# Reworking a nanobody against a bacterial mRNA interferase

The starting design was a 119-residue nanobody (VHH) with no well-defined predicted position on its target, a bacterial mRNA interferase.

Target sequence: MKIGDVYLVEIPTDGGHEQAGLRPALIVQSEEKINELPTVLIVPLTSKTKATIFPFTFLIEPNQSNNLSSSSVALVFQLRAIDKRRLKHKIGKLEKRMILHMKQILKEIMELNTK

Starting nanobody: EVKLVESGGGLVQPGGSLRLSCAASGFTFSGDRMGWYRQTPGKQRDLVADILPNDVTYYGDSVKGRFTISRDNTKNTVYLQMNSLKPEDTAVYYCARIARRGDLYSIYWGQGTQVTVSS

In silico complex, binder last:
């Protein structure tokens, strides 16, 4: 698994009330030493395209590279760690320019663009 | 009831070809994404290929150019044509229906068919 990969991630089920399901997410974890860690950093995706009104988001249109079913918004401000066992299926990857855009947003969130 | 039945697996020599079929029932076949996944013992199922309702296709890097996914909506069947087979293609191949409800995806699996590539 590499940065920019698109995975379907398992949503936890906690009994008979929640429907089991998978949601798309972006891998933002460096592949260096990733096998030594129990978790992986991800950015969630939503098909609710009005989410672009929030800062630190960007729109992704579906194409053959990312293999998404519909227009999606990357919620970069919701960067989170998840258990690697919740990564179920790679379905595609972002094209290079979108990966670079995501990295720039991450730098802004982390204040890594210092003089 | 969603039902997916794979066929066409078997033993083949390196460089050979196989065609897998998946007969589907219990859902609106033409409206869903369908795919083929494969699994070796002790590993997760990996995407081989999928096909969207508008017939756009996606292939894993290791099979691109060698495998072709297709569907026949009149027979509710999805196919995987596998050419130039290699020993590393040895796996159980699963047909999958990838259903979507809003932001949630669900994957429905067939029983699997064994493909073995050896000399």
């Amino acid at each position: 698994m590499k940065i920019g990969d698109v995975y379907l991630v398992e949503i936890p089920t906690d009994g008979g009330h929640e429907q089991a399901g998978l949601r798309p997410a972006l891998i933002v974890q460096s592949e260096e030493k990733i096998n030594e860690l129990p978790t992986v950093l991800i950015v969630p995706l939503t098909s609710k395209t009005k989410a672009t009104i929030f800062p630190f988001t960007f729109l992704i249109e579906p194409n053959q590279s990312n293999n998404l079913s519909s227009s999606s918004v990357a919620l970069v401000f919701q960067l989170r760690a998840i258990d690697k066992r919740r990564l179920k299926h790679k379905i595609g990857k972002l094209e290079k320019r979108m990966i670079l855009h995501m990295k720039q947003i991450l730098k802004e969130i982390m204040e890594l663009n210092t003089k | 009831e969603v039902k997916l039945v794979e066929s066409g697996g078997g033993l083949v020599q390196p460089g050979g070809s196989l065609r897998l079929s998946c007969a589907a029932s219990g859902f609106t076949f033409s409206g869903d994404r369908m795919g083929w996944y494969r699994q070796t013992p002790g590993k997760q199922r990996d995407l081989v290929a999928d096909i969207l309702p508008n017939d756009v296709t996606y292939y894993g890097d290791s099979v691109k150019g060698r495998f072709t996914i297709s569907r026949d909506n009149t027979k509710n069947t999805v196919y995987l044509q596998m050419n130039s087979l290699k020993p590393e293609d040895t796996a159980v191949y699963y047909c999958a229906r990838i259903a979507r409800r809003g932001d949630l995806y669900s994957i429905y699996w067939g029983q699997g068919t064994q493909v073995t590539v050896s000399s």

Every structure and every effect on binding described here was a computational prediction, and nothing was measured. Residues are numbered sequentially along each chain, without an antibody numbering scheme. Each mutant was compared with the parent sequence, meaning the best design up to that point.

## The binding loops

The first mutant changed D to L at position 103, in CDR3. Honestly, it looked like a step backward for predicted binding. An acidic side chain became a hydrophobic one of similar size, but neither version could be placed reliably on the target, so no contacts explained the loss. D103 stayed.

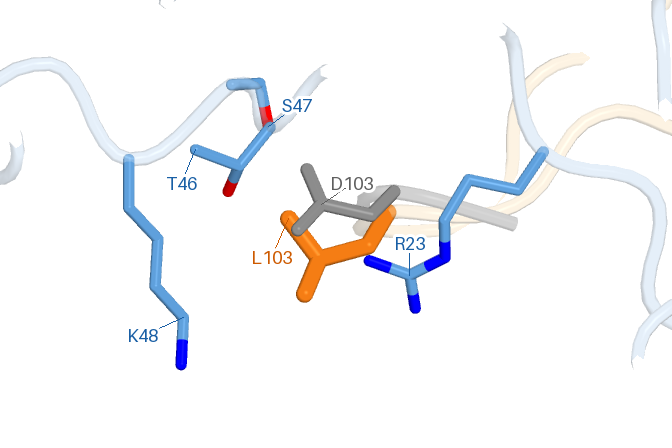
D to L at binder position 103, with the old side chain in gray, the new one in orange and target R23, T46, S47 and K48 in blue. In every panel, a dashed line is a polar contact in that particular model; only those that persist from model to model count as bonds in the text.

Next came R to Y at position 33, in CDR1. Against the target, this mutant was predicted to perform worse than the parent sequence. A flexible, positively charged side chain gave way to a neutral aromatic ring. The docking remained uncertain, leaving the cause unknown, and R33 was retained.

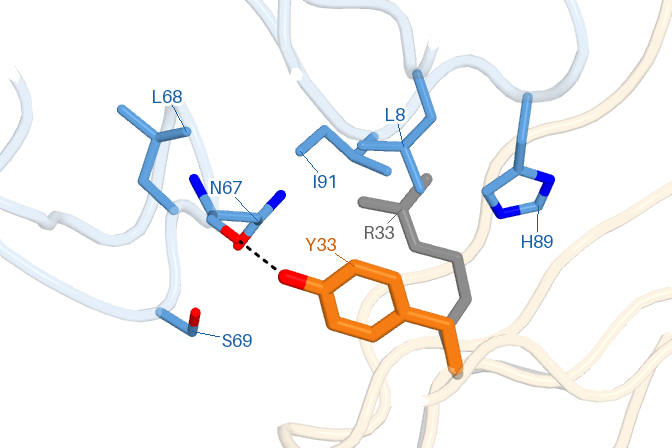
R to Y at binder position 33, with the designs superimposed near target N67, L68, S69 and H89.

With V to G at position 56, in CDR2, modelled binding rose. The nanobody now took up a defined position on the target, although G56 itself made no consistent contact there. The benefit was therefore probably indirect: glycine allows backbone angles that a branched valine resists, and may have let CDR2 settle into a more suitable shape. This mutant became the parent sequence.

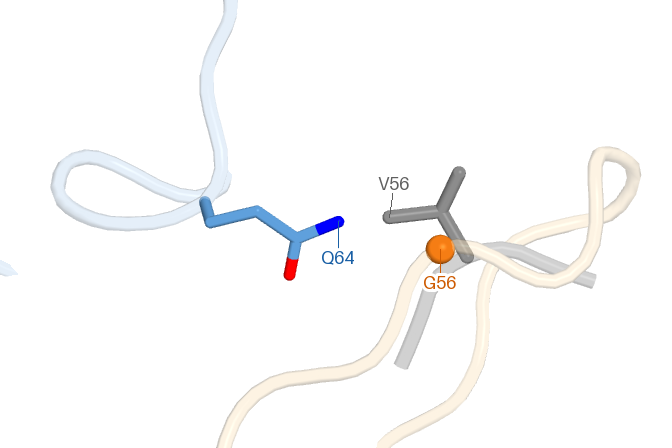
V to G at binder position 56, shown with target Q64.

## CDR2 and target N67, I91 and G92

The next mutant combined G to Y at position 56 with Y to T at position 58. My read of the prediction was probably a large loss in affinity. In the parent sequence, binder Y58 lay against target N67, I91 and G92, whereas the mutant no longer had a clear placement. Threonine is too short to cover the same surface as a tyrosine ring, and filling position 56 may have cost the loop its freedom. Either replacement could have been responsible, and neither was kept.

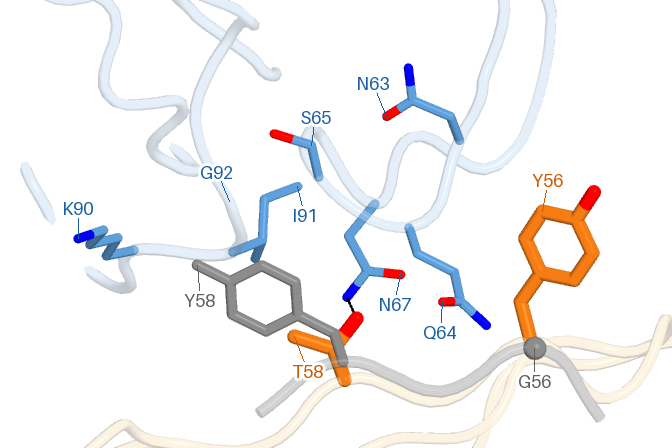
G to Y at binder position 56 and Y to T at position 58, with target Q64, S65, N67, I91 and G92.

## CDR1, CDR3 and the surface around target L22

R to F at position 33, D to G at position 103 and L to E at position 104 were tried together. Against the parent sequence, the predicted advantage went to the parent by a wide margin. Binder R33 had hydrogen-bonded to target S69 and the backbone of target N67. Binder D103 had bonded to target T46 and S47, while binder L104 rested on target G21. The mutant had no dependable docking. It removed polar side chains that had partners and put a charge where a hydrophobic contact had been, but these effects could not be separated. The set was dropped.

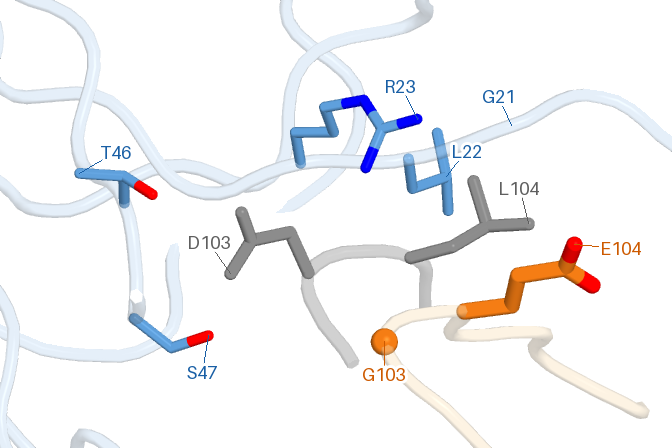
D to G at binder position 103 and L to E at position 104, with the designs superimposed beside target G21, R23, T46 and S47.

Another mutant paired D to Y at position 103 with L to W at position 104. Frankly, its computed binding looked like a long step backward. The aspartate's hydrogen bonds and the leucine's contact with target G21 gave way to an unresolved arrangement. Adjacent large rings may have been too bulky for this stretch of CDR3, though no reliable structure showed a clash. The parent sequence stood.

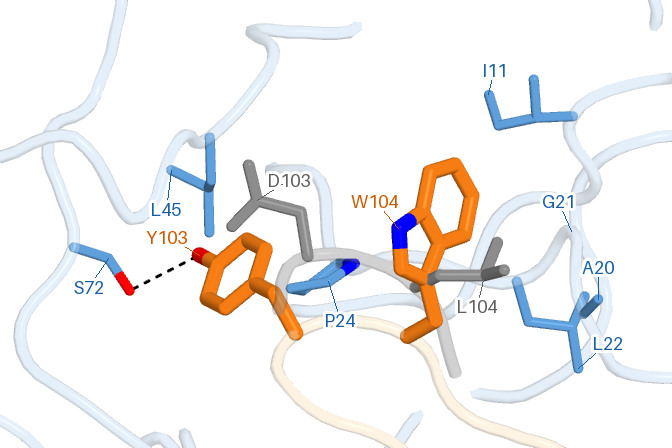
D to Y at binder position 103 and L to W at position 104, with target A20, G21, L22, P24 and L45.

R to E at position 33 was then combined with Y to W at position 105. This mutant performed far worse than the parent sequence in the prediction. Binder Y105 had sat on a hydrophobic patch formed by target L8, L22 and P24, with its backbone hydrogen-bonded to that of target L22. Afterward, the nanobody's position was uncertain. The larger indole may have fitted the patch poorly, or the charge reversal at position 33 may have disrupted the bonds to target N67 and S69. Both replacements were discarded.

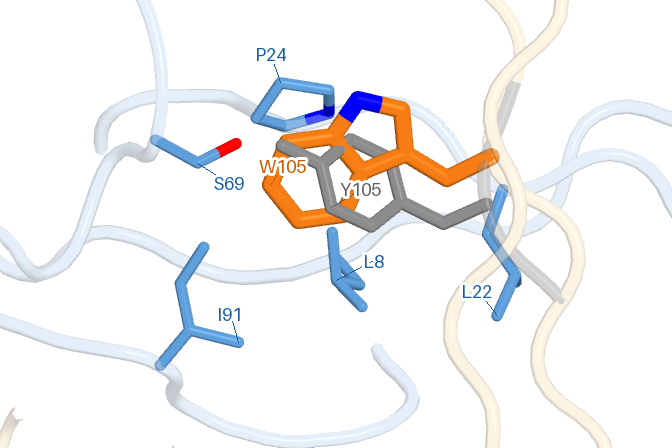
Y to W at binder position 105, with target L8, L22, P24, S69 and I91.

When L to V at position 104 was tried alone, modelled binding held steady. Valine rested on target G21 as leucine had, and binder Y105 picked up a hydrogen bond to target S69 with no evident benefit. A glycine offers a flat piece of backbone to lean on, and the smaller aliphatic side chain apparently covered it well enough. The parent sequence kept L104.

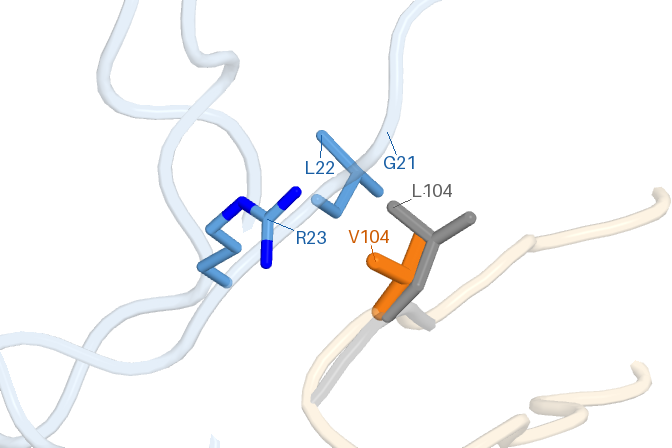
L to V at binder position 104, with target G21, L22 and R23.

## The target loop from N67 to S70

The following mutant carried L to K at position 52, in CDR2, and R to H at position 100, in CDR3. I read the computed result as a probable gain in affinity. Binder L52 had only grazed target N67 and S69, whereas K52 hydrogen-bonded to that asparagine, plausibly a better match for such a polar loop. Binder H100 kept the arginine's contact with target S69 but gave up its hydrogen bond to target S70.

Nearby, binder Y105 gained a bond to the backbone of target S69. Binder D103 came against target P24 and exchanged a side-chain bond to target S47 for one made by its own backbone. Neither replacement could take the credit alone, and both entered the parent sequence.

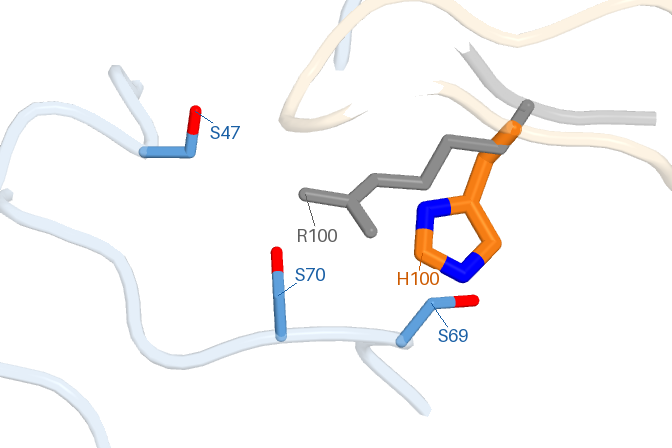
R to H at binder position 100, with target S47, S69 and S70.

H to Y at position 100, set against the new parent sequence, came out as a tie in predicted binding. Tyrosine leaned on target S69 just as histidine had. The backbones of binder R45 and G102 gained hydrogen bonds to target H89 and S70, respectively, without shifting the outcome. Either ring seemed adequate for this contact, and H100 remained.

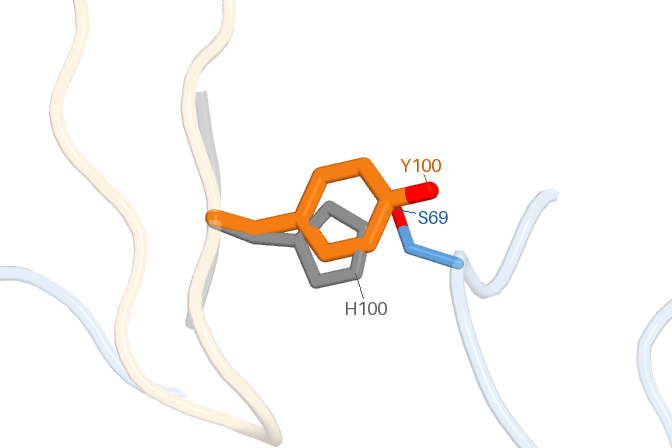
H to Y at binder position 100, beside target S69.

## Polar contacts at target N67 and R23

One mutant brought together R to E at position 33, D to E at position 50 and D to I at position 103. In the model, it honestly looked like a setback. Binder E33 had no lasting contact to replace the arginine's bonds with target N67 and S69. In CDR2, binder E50 still bonded to target N67, but binder K52 no longer did. Binder I103 lay against target R23, P24, L45, T46 and S47, without the aspartate's hydrogen bonds or its salt bridge to target R23.

New contacts formed around target H89 and I91, while binder Y105 lost its bond to the backbone of target S69. The added contacts may not have made up for the lost polar pairings, though no single replacement was isolated. None was carried forward.

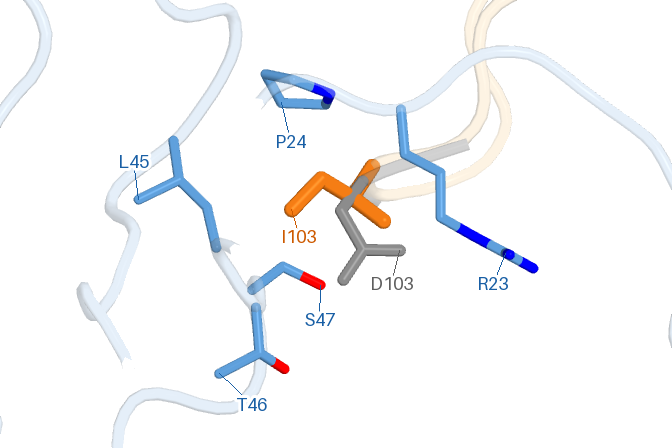
D to I at binder position 103, with target R23, P24, L45, T46 and S47.

## The target strand at H89 and its neighbors

I to L at position 107, in CDR3, was predicted to perform on par with the parent sequence. Isoleucine had touched target L8, L22 and H89, and leucine, which branches farther from the backbone, reached only the histidine. Other contacts shifted both ways: binder L47 met target K90 and binder H100 bonded to target S69, while binder Y58 slipped off target I91. These changes may have offset one another, and I107 stayed.

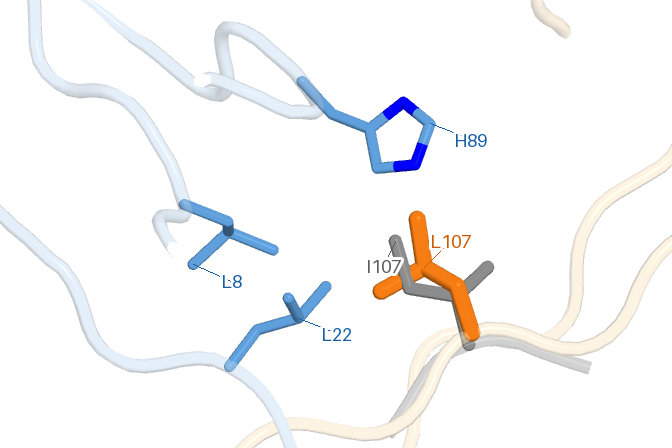
I to L at binder position 107, with target L8, L22 and H89.

D to T at position 50 was tried next, and computed binding stayed level. Threonine's hydroxyl preserved the hydrogen bond to target N67, suggesting that a negative charge was unnecessary opposite this neutral amide. Binder K52 lost its own bond to that residue, while Y37 in the binder framework gained one to the backbone of target K90. D50 was retained.

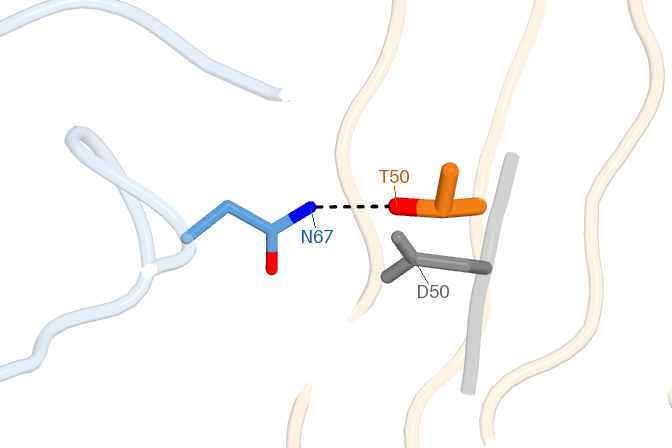
D to T at binder position 50, beside target N67.

## CDR3 between target S47 and S69

R to T at position 33, D to G at position 103 and S to N at position 106 went in together. My read on this prediction was probably a large gain in affinity. Binder T33 gave up the arginine's hydrogen bonds and had no regular partner. Binder N106 only brushed target A20 and G21, much as serine had brushed A20. Binder G103 lost the salt bridge to target R23 and the bonds to target T46 and S47, keeping only light contact.

However, the backbone of binder G102 now bonded to target S47. The backbone of binder R45 also bonded to target H89, which binder I107 no longer touched. Glycine may have let CDR3 bend so that its main chain fitted the target better, but the contacts alone did not explain the size of the gain. All three replacements joined the parent sequence.

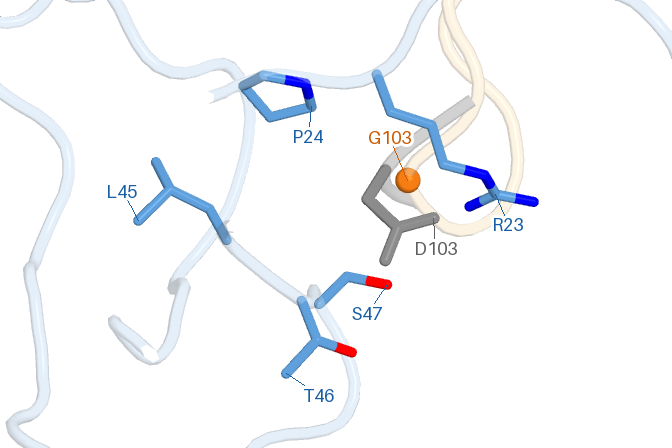
D to G at binder position 103, with target R23, P24, L45, T46 and S47.

The next mutant combined Y to T at position 58, H to R at position 100 and Y to Q at position 105. In predicted binding, the advantage lay heavily with the parent sequence. Binder Y58 had covered target N67, I91 and G92, and binder H100 had rested on target S69. Binder Y105 had both covered the hydrophobic patch around target L22 and bonded to target S69. Without these rings, the nanobody had no settled position. Loss of broad aromatic surfaces was a plausible cause, though the blame could not be divided, and the set was rejected.

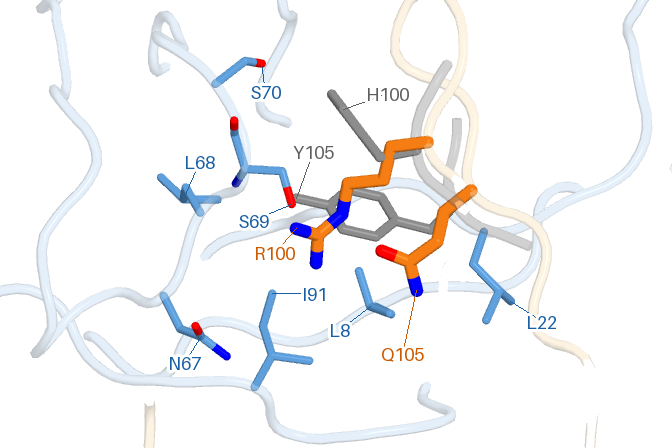
Y to Q at binder position 105 and H to R at position 100, with the designs superimposed near target L8, L22, S69 and S70.

G to D at position 103 restored the original aspartate on its own. Honestly, this looked like a step backward for modelled binding. The salt bridge to target R23 and the bonds to target T46 and S47 returned, but the backbone of binder G102 lost its bond to target S47. Aspartate may have restricted the loop, or cost more to strip of water than its contacts repaid. This comparison showed that G103 helped in this background, without assigning it the whole of the earlier gain. Glycine stayed.

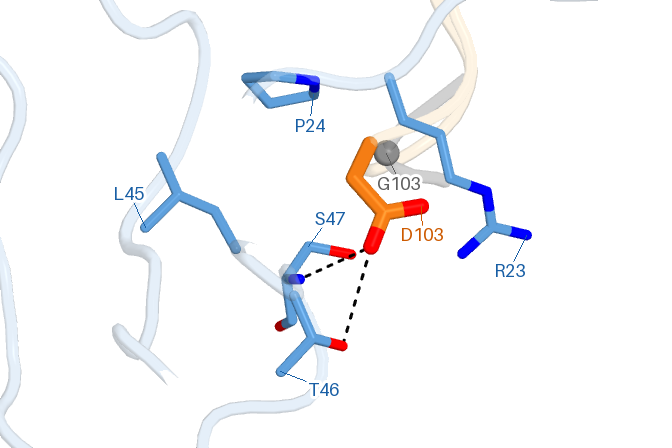
G to D at binder position 103, with target R23, P24, L45, T46 and S47.

## The whole interface

The best design overall carried T33, K52, G56, H100, G103 and N106. It had a well-defined computed interface and was predicted to bind far better than the starting nanobody.

Final nanobody: EVKLVESGGGLVQPGGSLRLSCAASGFTFSGDTMGWYRQTPGKQRDLVADIKPNDGTYYGDSVKGRFTISRDNTKNTVYLQMNSLKPEDTAVYYCARIAHRGGLYNIYWGQGTQVTVSS

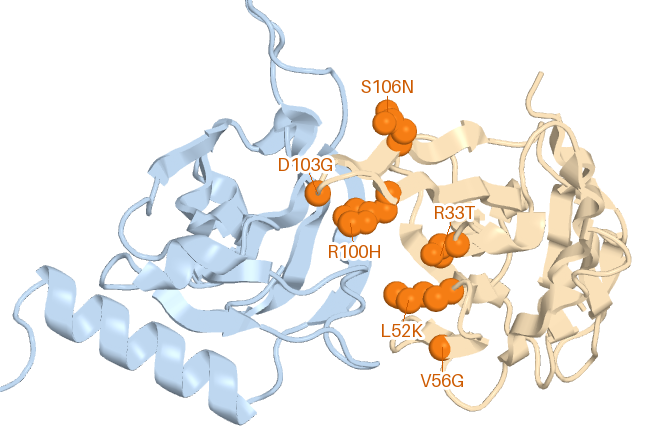
The final complex, with the target in pale blue, the binder in pale orange and the side chains that differ from the start as orange spheres.

The predictions favored a binder with tyrosine at position 105, covering target L8, L22 and P24 while bonding to target S69, and another at position 58, over target N67, I91 and G92. Every mutant that replaced either fared far worse, though always alongside other replacements. Aliphatic side chains suited binder positions 104 (leucine or valine) and 107 (isoleucine or leucine). The binder framework also took part, with Y37, Q44, R45, L47 and W109 meeting the target from L87 to I91.

Opposite target N67, the predictions favored hydrogen-bonding side chains: aspartate or threonine at binder position 50, and lysine at 52, whose benefit was seen only together with H100. Histidine and tyrosine served about equally at binder position 100, against target S69.

The clearest single-position preferences were for glycine, over valine at binder position 56 and over aspartate at 103, probably for the sake of loop shape. G103 did not rescue the mutant that also carried F33 and E104. The predictions argued against large hydrophobic side chains at 103 and tyrosine at 33 and, less directly, against charge or great bulk at 104. They also favored giving up the salt bridge to target R23 for a CDR3 that reached target S47 through the backbone of binder G102.